Student: The target is a DnaJ domain-containing protein from Hyphomicrobium: MQDLTALRVAIDILQVPSRMHATRSKPLPDGVGLLLSVAAGDEQVTANASRTTARSPEFLLEAAQFFVEQILLSPTSDSYRILGADRTATAIELRRNMALLLKILHPDHYQNVQRSIFAGRVTEAWNNLKTLERRNTYDAGRDTHAEEEHSRVPANRAAQWPPAIARHSQSSSRPIRRRRPLRRALLDFLAHFRA

The starting antibody Fv, numbered sequentially along each chain: VH: EVQLVQSGAEVKKPGESLKISCKGSGYPFEFYAIGWVRQMPGKGLEWMGIINPEYSITRYSPSFQGQVTISADKSISTAYLQWSSLKASDTAMYYCARLLGPLSPSYFSIWGQGTMVTVSS VL: DIQMTQSPSTLSASVGDRVTITCRASQSISNNLAWYQQRPGKAPKLLIYKVSTLYSGVPSRFSGSGSGTEFTLTISSLQPDDFATYYCQHFDSSSGLWTFGQGTKVEIK

Predicted complex (target, then binder):
Amino acid sequence: MQDLTALRVAIDILQVPSRMHATRSKPLPDGVGLLLSVAAGDEQVTANASRTTARSPEFLLEAAQFFVEQILLSPTSDSYRILGADRTATAIELRRNMALLLKILHPDHYQNVQRSIFAGRVTEAWNNLKTLERRNTYDAGRDTHAEEEHSRVPANRAAQWPPAIARHSQSSSRPIRRRRPLRRALLDFLAHFRA
Amino acid sequence: EVQLVQSGAEVKKPGESLKISCKGSGYPFEFYAIGWVRQMPGKGLEWMGIINPEYSITRYSPSFQGQVTISADKSISTAYLQWSSLKASDTAMYYCARLLGPLSPSYFSIWGQGTMVTVSS
Amino acid sequence: DIQMTQSPSTLSASVGDRVTITCRASQSISNNLAWYQQRPGKAPKLLIYKVSTLYSGVPSRFSGSGSGTEFTLTISSLQPDDFATYYCQHFDSSSGLWTFGQGTKVEIK
């Protein structure tokens, strides 16, 4: 059975866009892999989903692409979330999602600056996670960065894991420094209509 | 339910200004680009330009660069096509059209009904 | 820039006929190709996108095919509502331009 949960969330936020903020702050729903296939235009997956949801293939494509743009590529998304995943994802899952995302974001090298910005973020996310060594470094950096944002502890790091803070590790390569809202990222994306 | 509704027909004289509108409904307007297409009497379709309403960022066909101004007011879900000084050769039907999806800029899936602009002395 | 040329410019046909319209690109293009129908006095409607994908609600008698420089729209059995002008359209992602063919008018014989 295909897991349509993520696609149903995508439909909901397309119809009620004010729900984007809540969706951005929650864990990703199950079935993002299927959603990515729909967003990439997979004819069979989309036809099956269309039959089940009673929505046109084009509406499902709209919803899935809206989810990719507004939820996965939110300015605050970490590398896992950009790839439609979380820290439990396998390397196979991350690679598959990366390939689908790049198919969705299909820019020519120099001509589609808006899509190149989004594609660049996907490529960077994959580079952060593509080997066990890089993934371990990324996870360590993320835990340290998250602790620094929550508290300014003058003392040592990681030596102690108070249960409330012990999640540790800072992302070493992250564009988390981006404090800008999603509209700013979309503005940069759309500044050049070279699709 | 998703639709683009354009302003009514216009009869103008050369040298007059004009701004025609395209109002979108049934979808989150600001996240889909709107293109403008000209059709001269008895002729084919010509792409004029496109706007992303969220940021009012435009791109024009080389044939129309400097000839018209495309704008949008996302607070009222409306895109505009504007001339500062009409010419008789601007007599045409003008369509607005929305792209298929927010990341699929290739195809115009939703079209307005058109606005006929007639420019004559 | 890429030019799209349609043939024929006009054709006359009867209800039930098989109709084929050709769109030729001035150079090899991607699958960013669509077909639109415009009935007299009406706005264009999207028929087919990605060369061969029928837009929802479009009758199955319409089909598209092609690659490279040559693309076709086929109506397998012409119906009264199909007397209209048909346009192909390409989007060139490298230049950021939308280009329409000049149109093919299908008239009743």

Tutor: All structures and outcomes here are computed predictions, with nothing measured in a lab.

Student: The first step changes VH isoleucine 50 and leucine 103 to phenylalanine. Ile50 has no steady contact, while Leu103 nestles among target Val68, Ile104, Leu105 and Phe118.

Tutor: The pair is predicted to weaken binding. Phe103 keeps those neighbors but loses a backbone hydrogen bond to target Arg115, and the antibody shifts. The ring may be too bulky, though Phe50 could also be responsible.

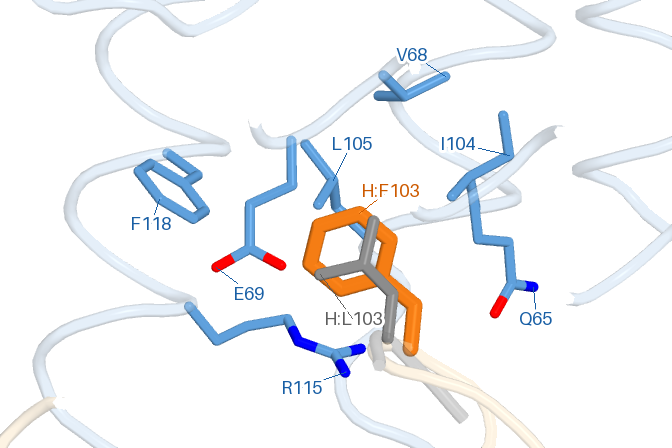
VH leucine 103 to phenylalanine near target Val68, Ile104, Leu105 and Phe118, with the old side chain gray, the new orange and the target blue. These views use one predicted model apiece and draw its polar contacts as dashes; the discussion ignores those that don't recur across predictions.

Student: What about VH tyrosine 32 to threonine? Tyr32 lies against target Glu62 and hydrogen-bonds to it.

Tutor: Predicted binding weakens sharply, and no reliable pose emerges. Threonine's hydroxyl probably cannot reach as far.

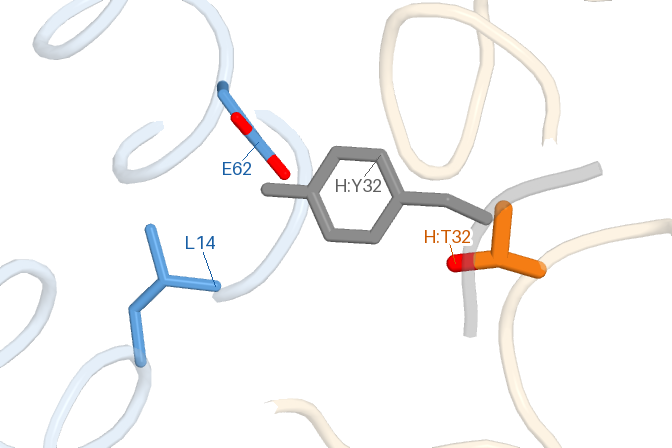
VH tyrosine 32 to threonine, with target Leu14 and Glu62.

Student: And VH phenylalanine 31 to glutamine with glutamate 54 to serine? Phe31 rests on target Phe66 and Gln70; Glu54 has no stable partner.

Tutor: Together they are predicted to weaken binding greatly. The pose moves, although Gln31 still meets Phe66 and hydrogen-bonds to Gln70. Lost aromatic packing is plausible, but neither substitution is isolated.

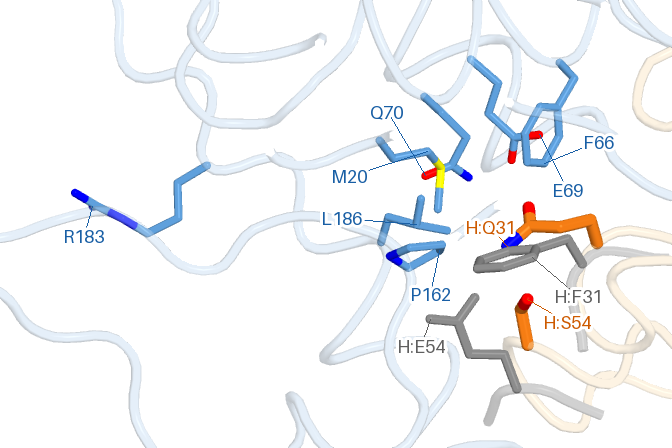
VH phenylalanine 31 to glutamine and glutamate 54 to serine, with target residues including Phe66, Glu69 and Gln70.

Student: Next is VH alanine 33, which has no lasting target contact, to serine.

Tutor: This is predicted to strengthen binding and becomes the working design. Ser33 finds no partner either, and VH Leu103 loses its bond to target Arg115, so contacts don't explain the gain.

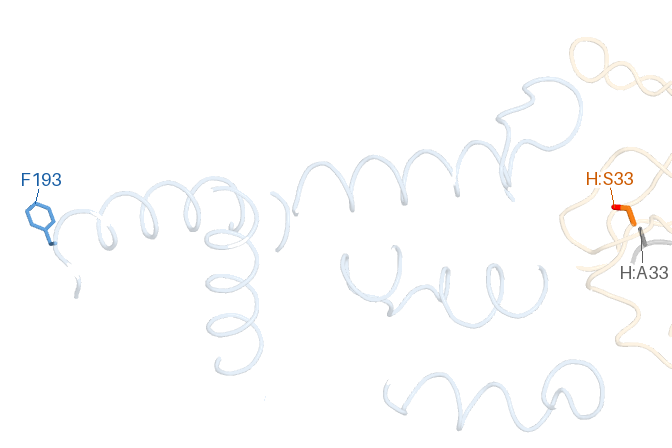
VH alanine 33 to serine, with target Phe193.

Student: VL serine 56 hydrogen-bonds to target Glu58 through both backbone and side chain. What if it becomes arginine?

Tutor: Binding is predicted to weaken severely, leaving no dependable pose. Despite its complementary charge, arginine likely cannot reproduce serine's close-range bonding.

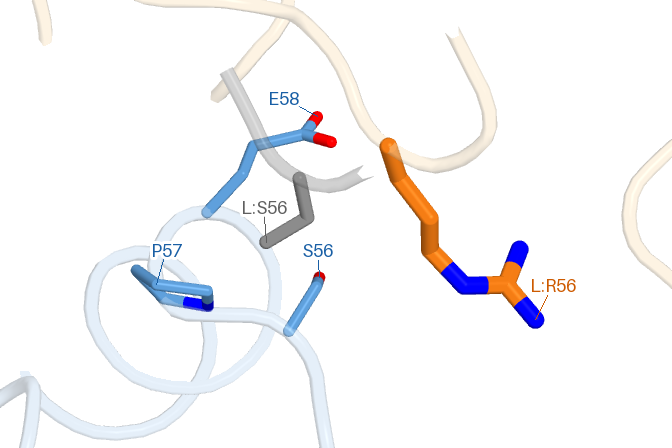
VL serine 56 to arginine, with target Ser56, Pro57 and Glu58.

Student: How about VH asparagine 52 to glutamine with tyrosine 55 to serine? Asn52 grazes target Gln114, and Tyr55 leans on it.

Tutor: Predicted binding hardly changes, so the working design stays. The pose shifts and neither new residue holds a contact, suggesting Gln114 contributes little.

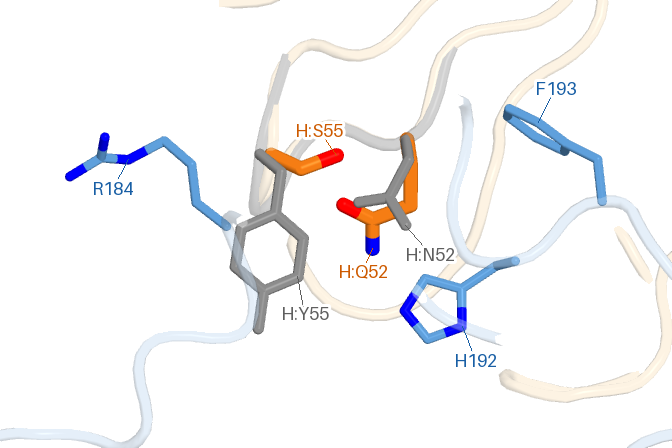
VH asparagine 52 to glutamine and tyrosine 55 to serine, with the old binder overlaid on the new pose near target Arg184, His192 and Phe193.

Student: Now VH serine 104 to arginine with VL leucine 54 to asparagine. Ser104 makes two hydrogen bonds to target Gln65; Leu54 just brushes target Glu58.

Tutor: The prediction is much weaker binding. Asn54 still brushes Glu58, but Arg104 loses both bonds, the pose moves, and the flanking VH Pro102 and Pro105 lose contacts. Crowding by arginine seems likelier, though unproven.

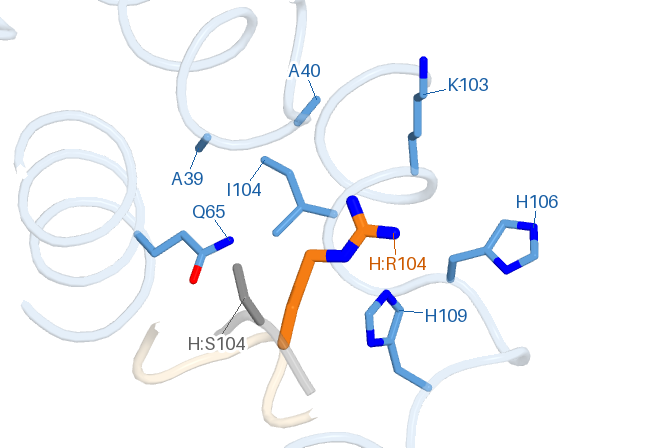
VH serine 104 to arginine, with target residues including Gln65, Lys103, Ile104 and His106.

Student: What of VH glutamate 54 to glutamine with isoleucine 57 to aspartate? Glu54 now sits near target Glu69, and Ile57 has no consistent contact.

Tutor: These are predicted to strengthen binding, and both enter the working design. Gln54 skims Glu69, Asp57 skims target Tyr110, Asn112 and Val113, and VL Phe91 gains contact with target His109. Relieved charge repulsion may help, but the credit cannot be divided.

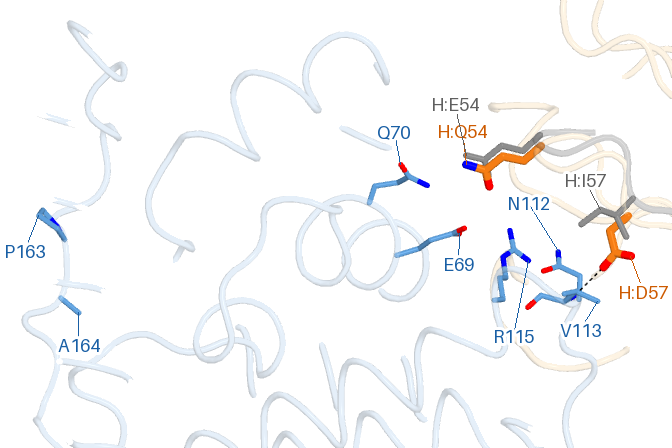
VH glutamate 54 to glutamine and isoleucine 57 to aspartate, with target residues including Glu69, Asn112 and Val113.

Student: Suppose VH leucine 103, still in its largely hydrophobic pocket, becomes glutamate.

Tutor: That is predicted to weaken binding drastically, with no trustworthy pose. Burying a negative charge beside target Glu69 is probably costly.

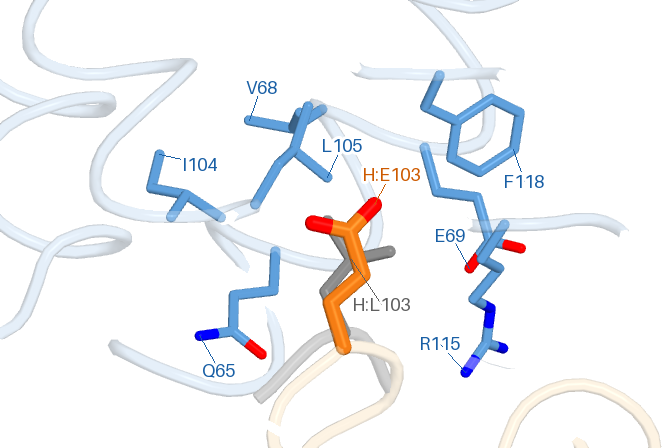
VH leucine 103 to glutamate, overlaid on the earlier pose near target Val68, Glu69, Leu105 and Phe118.

Student: And VH tyrosine 32, still bonded to target Glu62, to glycine?

Tutor: Predicted binding weakens steeply. Gly32 holds no contact, and VH Pro102 leaves target Phe66. As with threonine, tyrosine's ring and reach seem to be missed.

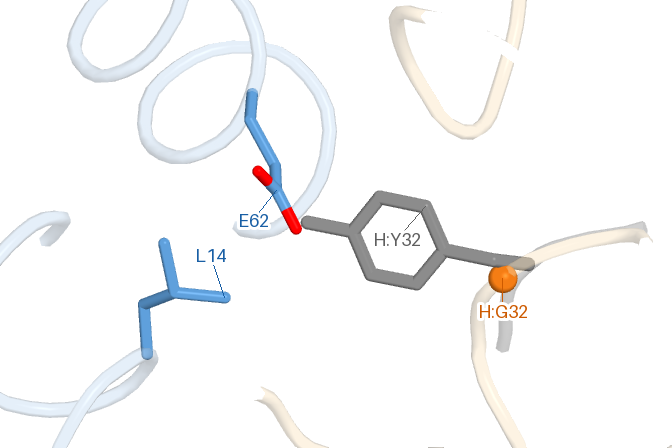
VH tyrosine 32 to glycine, with target Leu14 and Glu62.

Student: Then VH arginine 98 to serine with VL phenylalanine 91 to leucine? Arg98 forms a salt bridge with target Glu62; Phe91 contacts target His109 and Tyr110.

Tutor: Far weaker binding is predicted, without a credible pose. Losing either the charge pair or the aromatic packing could explain it.

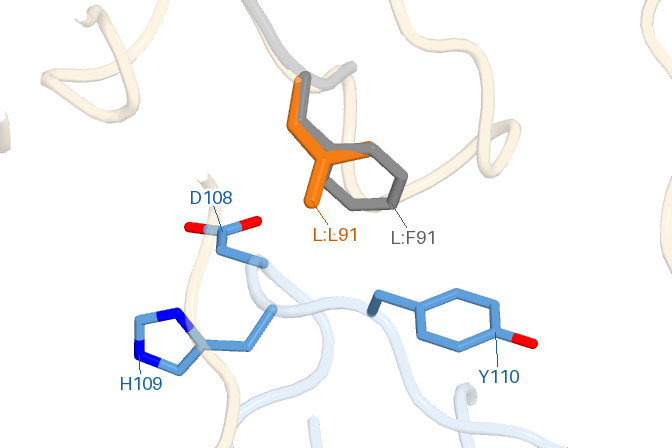
VL phenylalanine 91 to leucine, overlaid on the earlier pose near target Asp108, His109 and Tyr110.

Student: VH glycine 101 lightly touches target Glu62 and Gln65. What does alanine do?

Tutor: It is predicted to strengthen binding and joins the working design. Ala101 presses against target Leu61 and Glu62, so its methyl group probably fills a small gap, and may stiffen the loop.

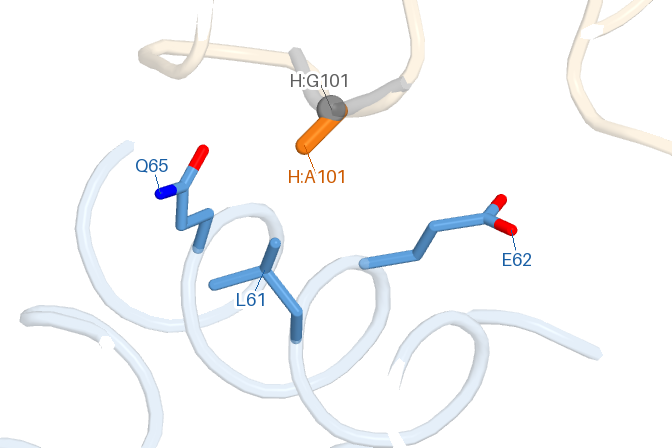
VH glycine 101 to alanine, with target Leu61, Glu62 and Gln65.

Student: What about VH tyrosine 55, resting on target Gln114, to phenylalanine?

Tutor: Predicted binding stays about level, and tyrosine remains. Phe55 keeps that contact while others come and go elsewhere. The hydroxyl appears dispensable.

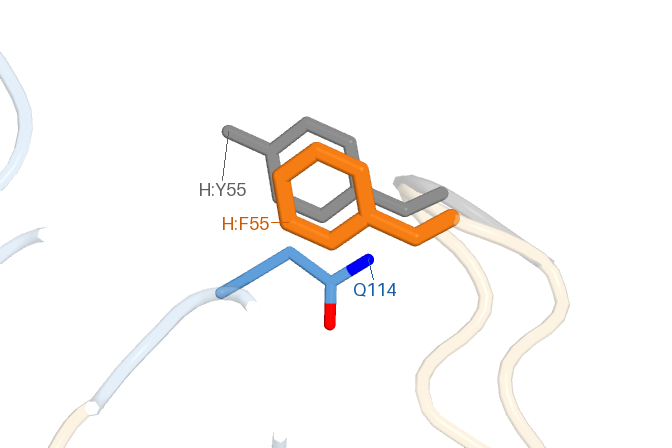
VH tyrosine 55 to phenylalanine, with target Gln114.

Student: And VH asparagine 52, now at the edge of target Asn112 and Arg115, to aspartate?

Tutor: Binding is predicted to be essentially unchanged, so asparagine stays. Asp52 hydrogen-bonds to Asn112 and forms a salt bridge with Arg115, but VH Pro102 and Leu103 lose their Arg115 contacts, perhaps cancelling the gain.

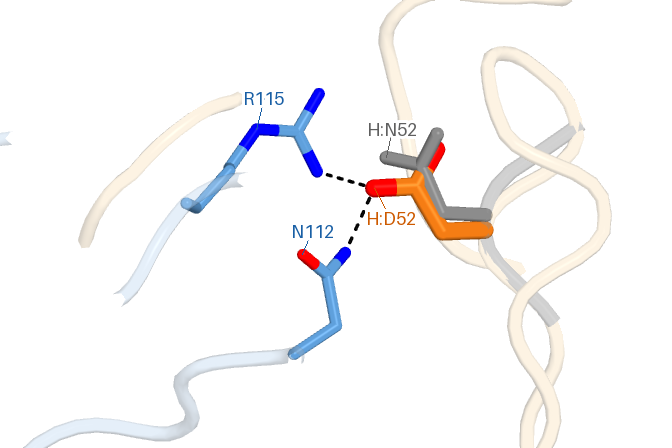
VH asparagine 52 to aspartate, with target Asn112 and Arg115.

Student: Which design is best overall?

Tutor: The one with VH Ser33, Gln54, Asp57 and Ala101, confidently modelled and predicted to bind far more strongly than the start: VH: EVQLVQSGAEVKKPGESLKISCKGSGYPFEFYSIGWVRQMPGKGLEWMGIINPQYSDTRYSPSFQGQVTISADKSISTAYLQWSSLKASDTAMYYCARLLAPLSPSYFSIWGQGTMVTVSS VL: DIQMTQSPSTLSASVGDRVTITCRASQSISNNLAWYQQRPGKAPKLLIYKVSTLYSGVPSRFSGSGSGTEFTLTISSLQPDDFATYYCQHFDSSSGLWTFGQGTKVEIK

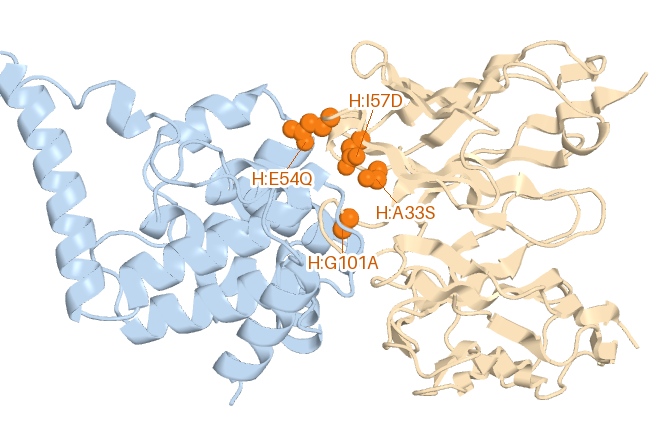
The final complex, with the target pale blue, the binder pale orange and substituted side chains as orange spheres.

Student: So what does this target want?

Tutor: The predictions favor tyrosine at VH 32 against target Glu62, leucine at VH 103 in the hydrophobic pocket, alanine at VH 101 against target Leu61, and a small hydrogen-bonding serine at VL 56 for target Glu58. Serine at VH 33 helps for unclear reasons.

Paired substitutions more tentatively support VH Arg98 at target Glu62, VH Ser104 at target Gln65, aromatic rings at VH 31 and VL 91, and VH Gln54 with Asp57. VH 52 and 55 appear tolerant. The predictions argue against shrinking VH Tyr32, putting negative charge in the pocket or near target Glu69, and replacing closely bonded serines with arginine.